# Substitutions in a nanobody against a Greek key crystallin protein

A tyrosine on one of the target's strands stood at the heart of the binding site, touched by all three of the nanobody's complementarity-determining regions (CDRs). The target was a beta/gamma crystallin 'Greek key' domain-containing protein from Bacillales. All structures and binding outcomes described here were computed, not measured.

Target sequence: MIYNHLGYDLDVRASVNTFYEHINGDGHKYTLLSGESQEYVGDWWNDRISSVRVGPKTLVILFEHRGFKGRIKYLENLGDTPQLFNIHQGWSNDKISSIVTYRLC

Starting nanobody: QVQLQESGGGLVQPGGSLRLSCAASGFTLDFYLMSWVRQAPGEGREWVSTISRGGGNTYYADSVKGRFTIARDNVKNTLYLLMDSLKSDDTAVYYCARADYYNGELDYWGQGTQVTVSS

The predicted pose of the binder on its target:
């Protein structure tokens, strides 16, 4: 298993958002830079995302369906360090198909 | 109690403009992420635009960027969507919605206002 915590100690330069299979930042993972988007997260990740570590000064918008459609969930990190959000409760539990991210000014 | 009421929709020709309004009551608009979302006939809801708490940042779907502007009036506690260069693809019911402070989901919606771009 590859431990990833050293990559996140550089939070001033990190506009990196990490998407996890399980809650609390556990399981398989992948990243998007703030400002990137996915019209579809892919077949493996579709309906699998359970937690998100949102990079500094970043808004992540999660969508139920491909193409930024369906129900919407906002994860906002106004701080200077990455922040973990568990999304396993509510409509978003294993329902995410598309994602938009924005860097906050 | 929290209420949102959209208005300002109507029939407009392609290339035309409209201003949608969303009057908010029961909460202070400026303290929440607020969004415009639209739904065309027979389709799912589509995100259009979001304004941050305090109004410092605005965000737009690529399909409307450069043509639509989200704004707020804190005195009137009213959210706006200024729509320019309207196209037939913009035909939809437009809703304003409030994001819940704690879980980030849209928790209150208005009844919607119809925008129809003829042709």

Numbering runs sequentially along each chain, without an antibody scheme. The tyrosine, target Y74, met binder L33, S35, T50, A99, G104 and L106. Nearby, the binder's framework W47 lay against a hydrophobic patch, while binder E43, R53 and E105 formed salt bridges with target K69, E76 and K73, respectively. Each design was built on and compared with the best so far, called the parent.

## Design 1: E105A

With E105A in CDR3, predicted binding was worse. The glutamate had rested against target K73 and W91 and paired with the lysine's charge, which alanine cannot do. Losing that salt bridge was the likely cause, although the variant could not be placed reliably on the target.

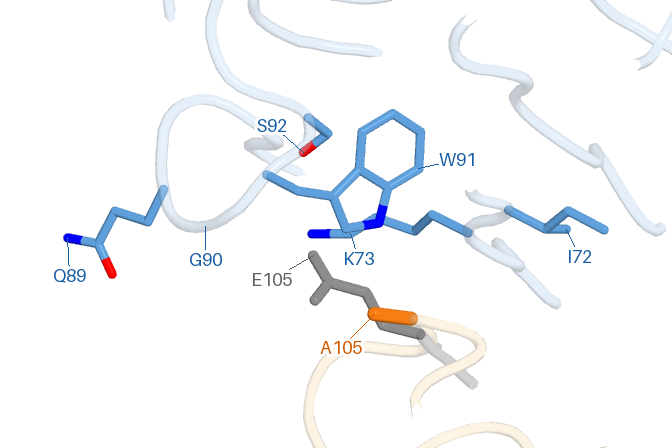
E105A near target K73 and W91, with the old side chain in gray, the new one in orange and target residues in blue. Throughout, dashed lines are the polar contacts of just the one model drawn; a bond that most other predictions lack is treated as absent in the text.

## Design 2: G55S and L106V

G55S in CDR2 and L106V in CDR3 together made what was predicted to be a better binder. Position 55 had no stable contact before or after. The leucine had leaned on target I72 and Y74, which the shorter valine only grazed. Binder E105 gained a hydrogen bond to the backbone of target W91, while binder T50 lost its bond to target Y74. These contacts did not clearly explain the gain. The pair became the parent.

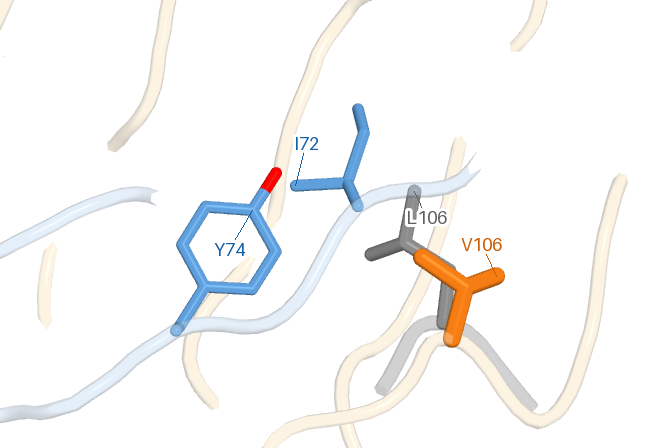
L106V beside target I72 and Y74.

## Design 3: L33V and N103Y

After L33V in CDR1 and N103Y in CDR3, the parent remained by far the better predicted binder. Binder L33 had touched target L59 and Y74, and binder N103 had made a backbone hydrogen bond with target K73. No dependable model of the complex emerged, and neither substitution could be blamed alone.

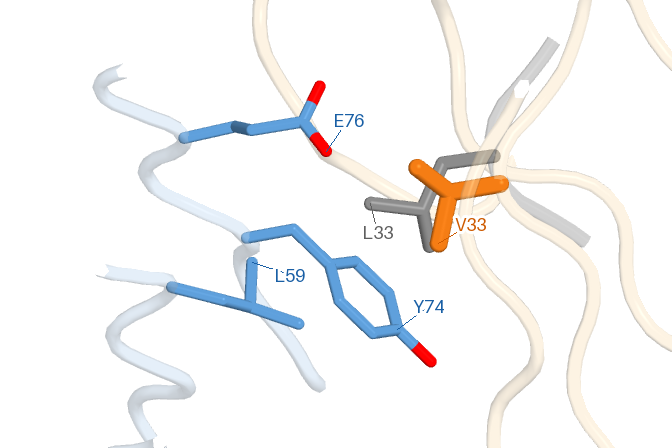
L33V beside target L59, Y74 and E76.

## Design 4: N57M and G104V

Combining N57M in CDR2 with G104V in CDR3 was computed to be unfavorable. Methionine made fuller contact with target L104 and C105 than asparagine had. Valine kept glycine's backbone hydrogen bond to target Y74 and pressed against that residue and K73. However, binder T50, N103 and E105 lost interactions with target Y74, K73 and W91, respectively, which may have outweighed the added packing.

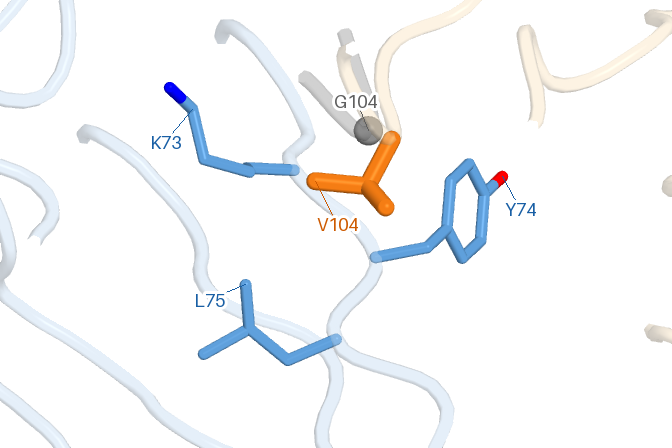
G104V beside target K73, Y74 and L75.

## Design 5: G104D

The G104D variant had a predicted affinity similar to the parent's. Aspartate preserved the backbone bond to target Y74 and added contact with it. Binder T50 regained its bond to that tyrosine, and binder V106 gained packing and a backbone bond with target I72, but binder E105 lost its bond to target W91. The changes seemed to balance, and G104D was not kept.

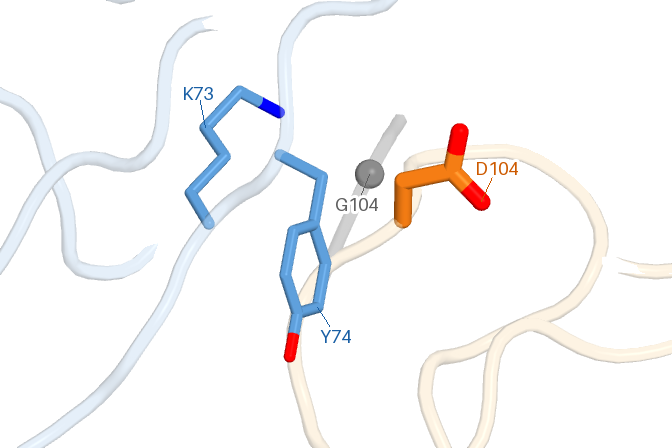
G104D beside target K73 and Y74.

## Design 6: Y59E and N103T

Introduced together, Y59E in CDR2 and N103T in CDR3 improved modelled binding. Binder Y59 had spanned target L59, Y102 and L104, whereas glutamate touched only Y102. Threonine merely brushed target K73, without the earlier hydrogen bond.

Elsewhere, binder W47 gained contact with target F68, and binder N57 bonded to the backbone of target L104. Binder W47 and Y60 lost interactions with target Y102, and binder T50 with target Y74. The benefit may have come from this resettling, though neither substitution was tested alone. Both were carried forward.

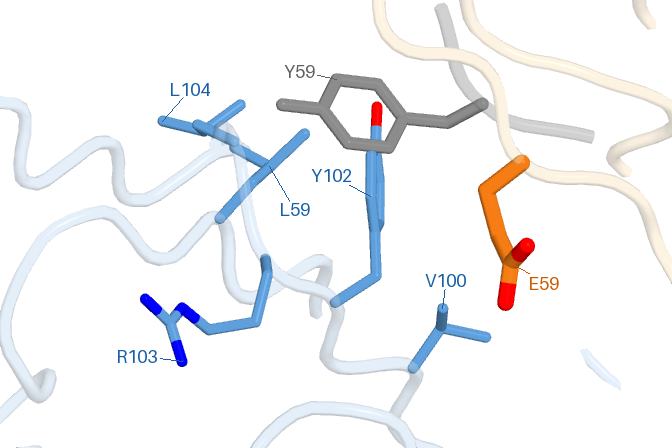
Y59E near target L59, Y102 and L104.

## Design 7: L33F

Under L33F, predicted binding was far worse. Phenylalanine retained leucine's contacts with target L59 and Y74 and reached E76, while binder T50 again touched target Y74. The contacts did not explain the loss, although a rigid ring may have fitted this spot poorly. More contact need not mean a better design.

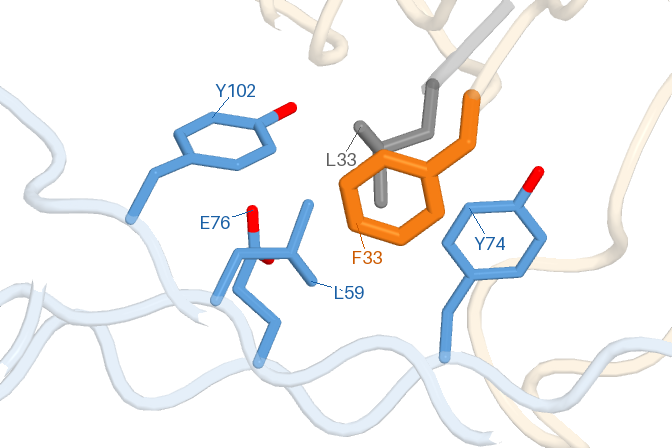
L33F among target L59, Y74, E76 and Y102.

## Design 8: S55G and N57S

The CDR2 pair S55G and N57S was unfavorable for predicted binding. Glycine gave up a faint contact with target L104. Serine at 57 touched target Y102 and L104, but bonded to the backbone of target C105 instead of L104. Either the shifted bond or a more flexible loop could have been responsible.

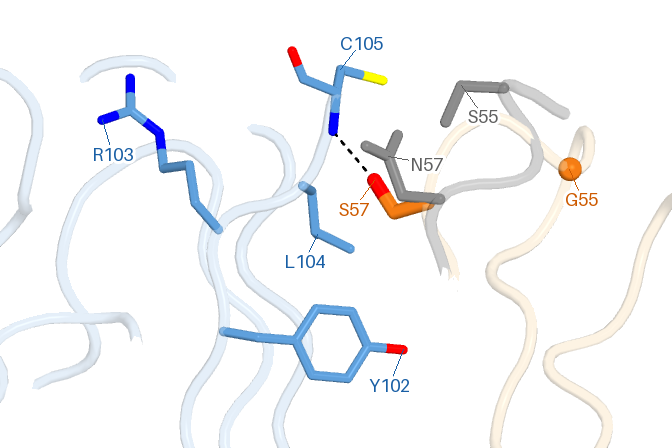
N57S and S55G near target Y102, R103, L104 and C105.

## Design 9: T103E and G104V

The variant carrying T103E and G104V had far lower predicted affinity than the parent. Binder T103 had lightly touched target K73, and binder G104 had paired with the backbone of target Y74. The new complex was too uncertain to interpret, but an acid near the lysine evidently did not guarantee a gain.

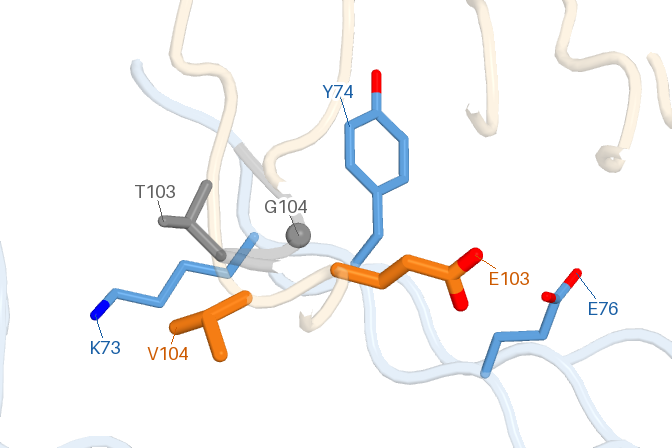
G104V and T103E near target K73, Y74 and E76.

## Design 10: G104F

On its own, G104F was a large setback for modelled binding. The parent's backbone bond to target Y74 could not be confirmed, because no trustworthy arrangement was found. An aromatic ring may have been hard to accommodate so close to the target strand.

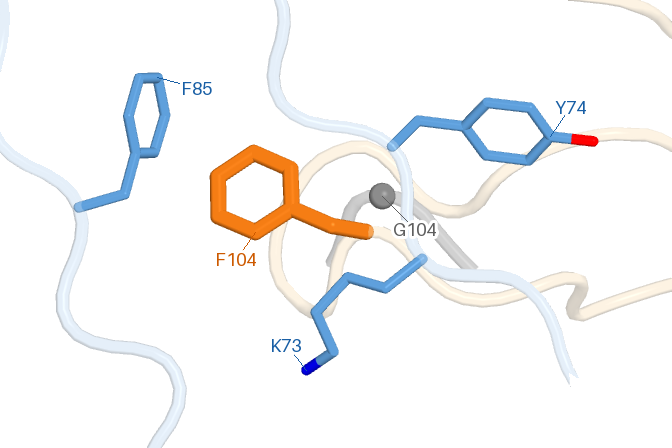
G104F near target K73, Y74 and F85.

## Design 11: S35K and G104I

With S35K in CDR1 and G104I in CDR3, binding was predicted to be far worse. Both original residues had hydrogen-bonded to target Y74, and the variant had no reliable placement. A long lysine and a branched isoleucine may have crowded the tyrosine, but their effects could not be separated.

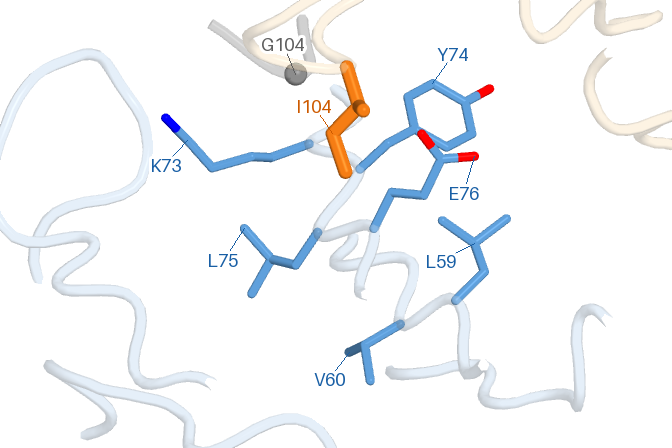
G104I, laid onto the parent's pose, near target K73, Y74 and L75.

## Design 12: R53F and T58V

R53F and T58V, both in CDR2, gave what was expected to be a much worse binder. Binder R53 had formed a salt bridge with target E76, while binder T58 had only skimmed target Y102. Losing the charge pair seemed the likelier cause, though no credible complex was available to check.

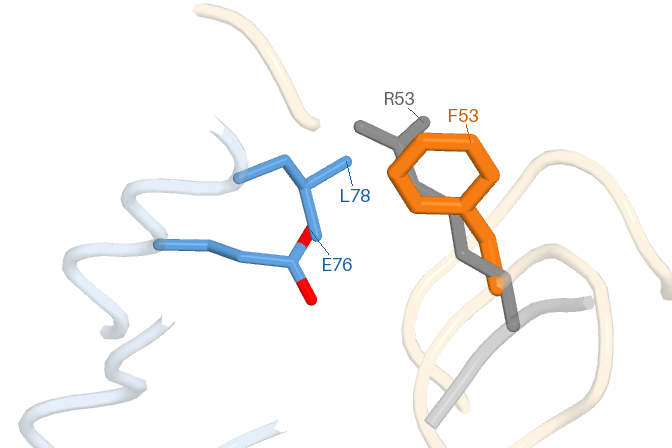
R53F near target E76 and L78.

## Design 13: N57Y

N57Y left the parent much the better predicted binder. Tyrosine still lay against target L104 but lacked asparagine's hydrogen bond to its backbone. This suggested that a compact polar side chain suited the target's tail better than a large ring.

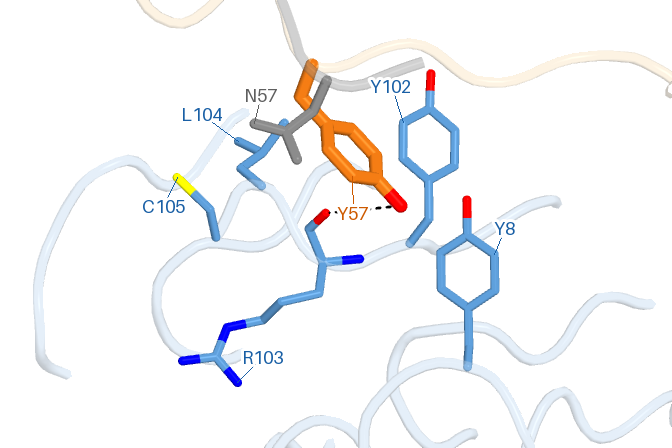
N57Y near target Y102, R103, L104 and C105.

## Design 14: S55L and G104L

S55L with G104L was unfavorable in the prediction. Leucine at 55 lost serine's slight contact with target L104. Leucine at 104 kept the backbone bond and touched target Y74 and E76, but binder E105 no longer rested on target W91. These contacts did not single out a cause.

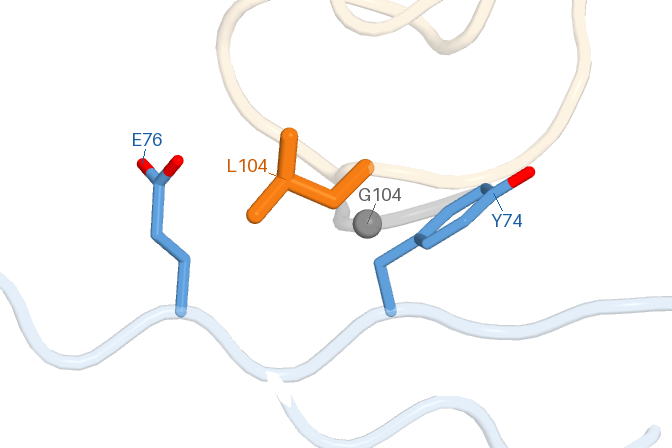
G104L beside target Y74 and E76.

## Design 15: L33E and G104K

For L33E with G104K, computed affinity was far lower than the parent's, and the binding geometry was unresolved. Binder L33 had covered target L59 and Y74, and binder G104 had bonded to that tyrosine's backbone. Putting a charge into the hydrophobic contact was plausibly costly, though the lysine's share remained unknown.

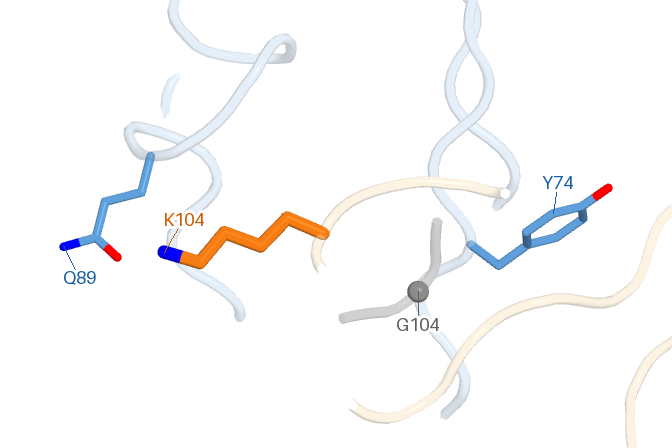
G104K, laid onto the parent's pose, near target Y74 and Q89.

## Design 16: G104Y

Introducing G104Y was a major setback for predicted binding. Where glycine had paired with the backbone of target Y74, no contacts could be assigned with confidence. The result echoed G104F and strengthened the inference that aromatic rings fitted poorly here.

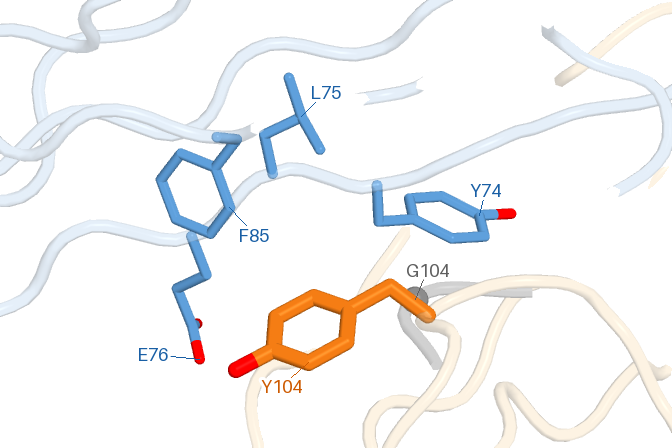
G104Y near target Y74, E76 and F85.

## Design 17: G104R

Under G104R, predicted binding was better. Arginine kept the backbone bond to target Y74 and lay against both that tyrosine and target F85. Binder S55 gained a hydrogen bond to the backbone of target L104, while binder E105 lost its packing against target W91. Arginine's flexible chain and flat, charged tip suit aromatic neighbors, so it may have reached a surface that stiffer or shorter residues could not use. The substitution was kept.

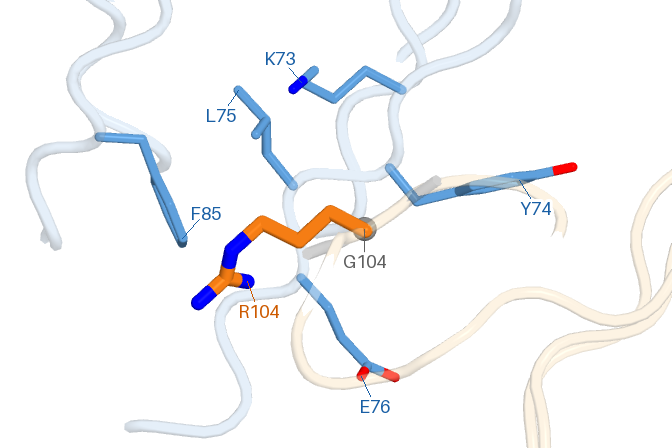
G104R near target K73, Y74, E76 and F85.

## The resulting nanobody

Design 17 was the best overall, carrying G55S, Y59E, N103T, G104R and L106V. Its predicted binding was far better than the starting nanobody's, and its interface was modelled with moderate confidence.

Final sequence: QVQLQESGGGLVQPGGSLRLSCAASGFTLDFYLMSWVRQAPGEGREWVSTISRGSGNTEYADSVKGRFTIARDNVKNTLYLLMDSLKSDDTAVYYCARADYYTREVDYWGQGTQVTVSS

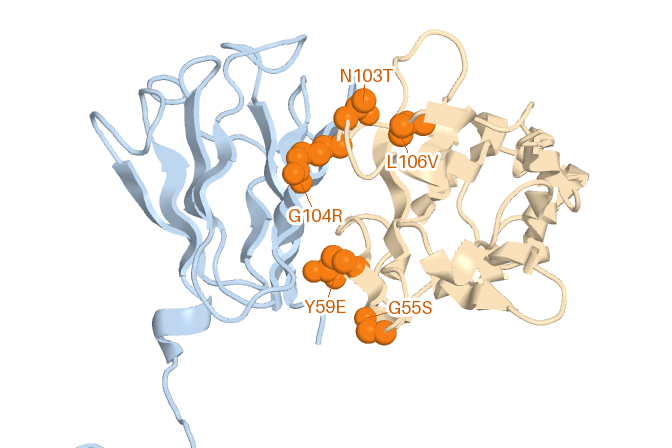
The whole final complex, with the target in pale blue, the binder in pale orange and side chains that differ from the start as orange spheres.

## What this target wants from a binder

The predictions favored a close fit around target Y74: leucine at binder position 33, a small hydrogen-bonding serine at 35, and backbone pairing at 104, where arginine also reached target F85. Binder W47, never varied, covered the hydrophobic patch around target I61, F63 and I72. Binder E43, R53 and E105 supplied complementary charges, with the clearest evidence for E105. Along the target's tail, the small polar binder residues S55 and N57 bonded to the backbone. G55S, L106V, Y59E and N103T were adopted in pairs, so their individual worth remained uncertain.

The predictions disfavored aromatic rings at binder positions 33, 57 and 104, every design that replaced binder L33, and those that removed a salt bridge. Above all, they favored keeping the backbone bonds and charge pairs while adding a side chain shaped for its neighbors, since extra contact alone was a poor guide.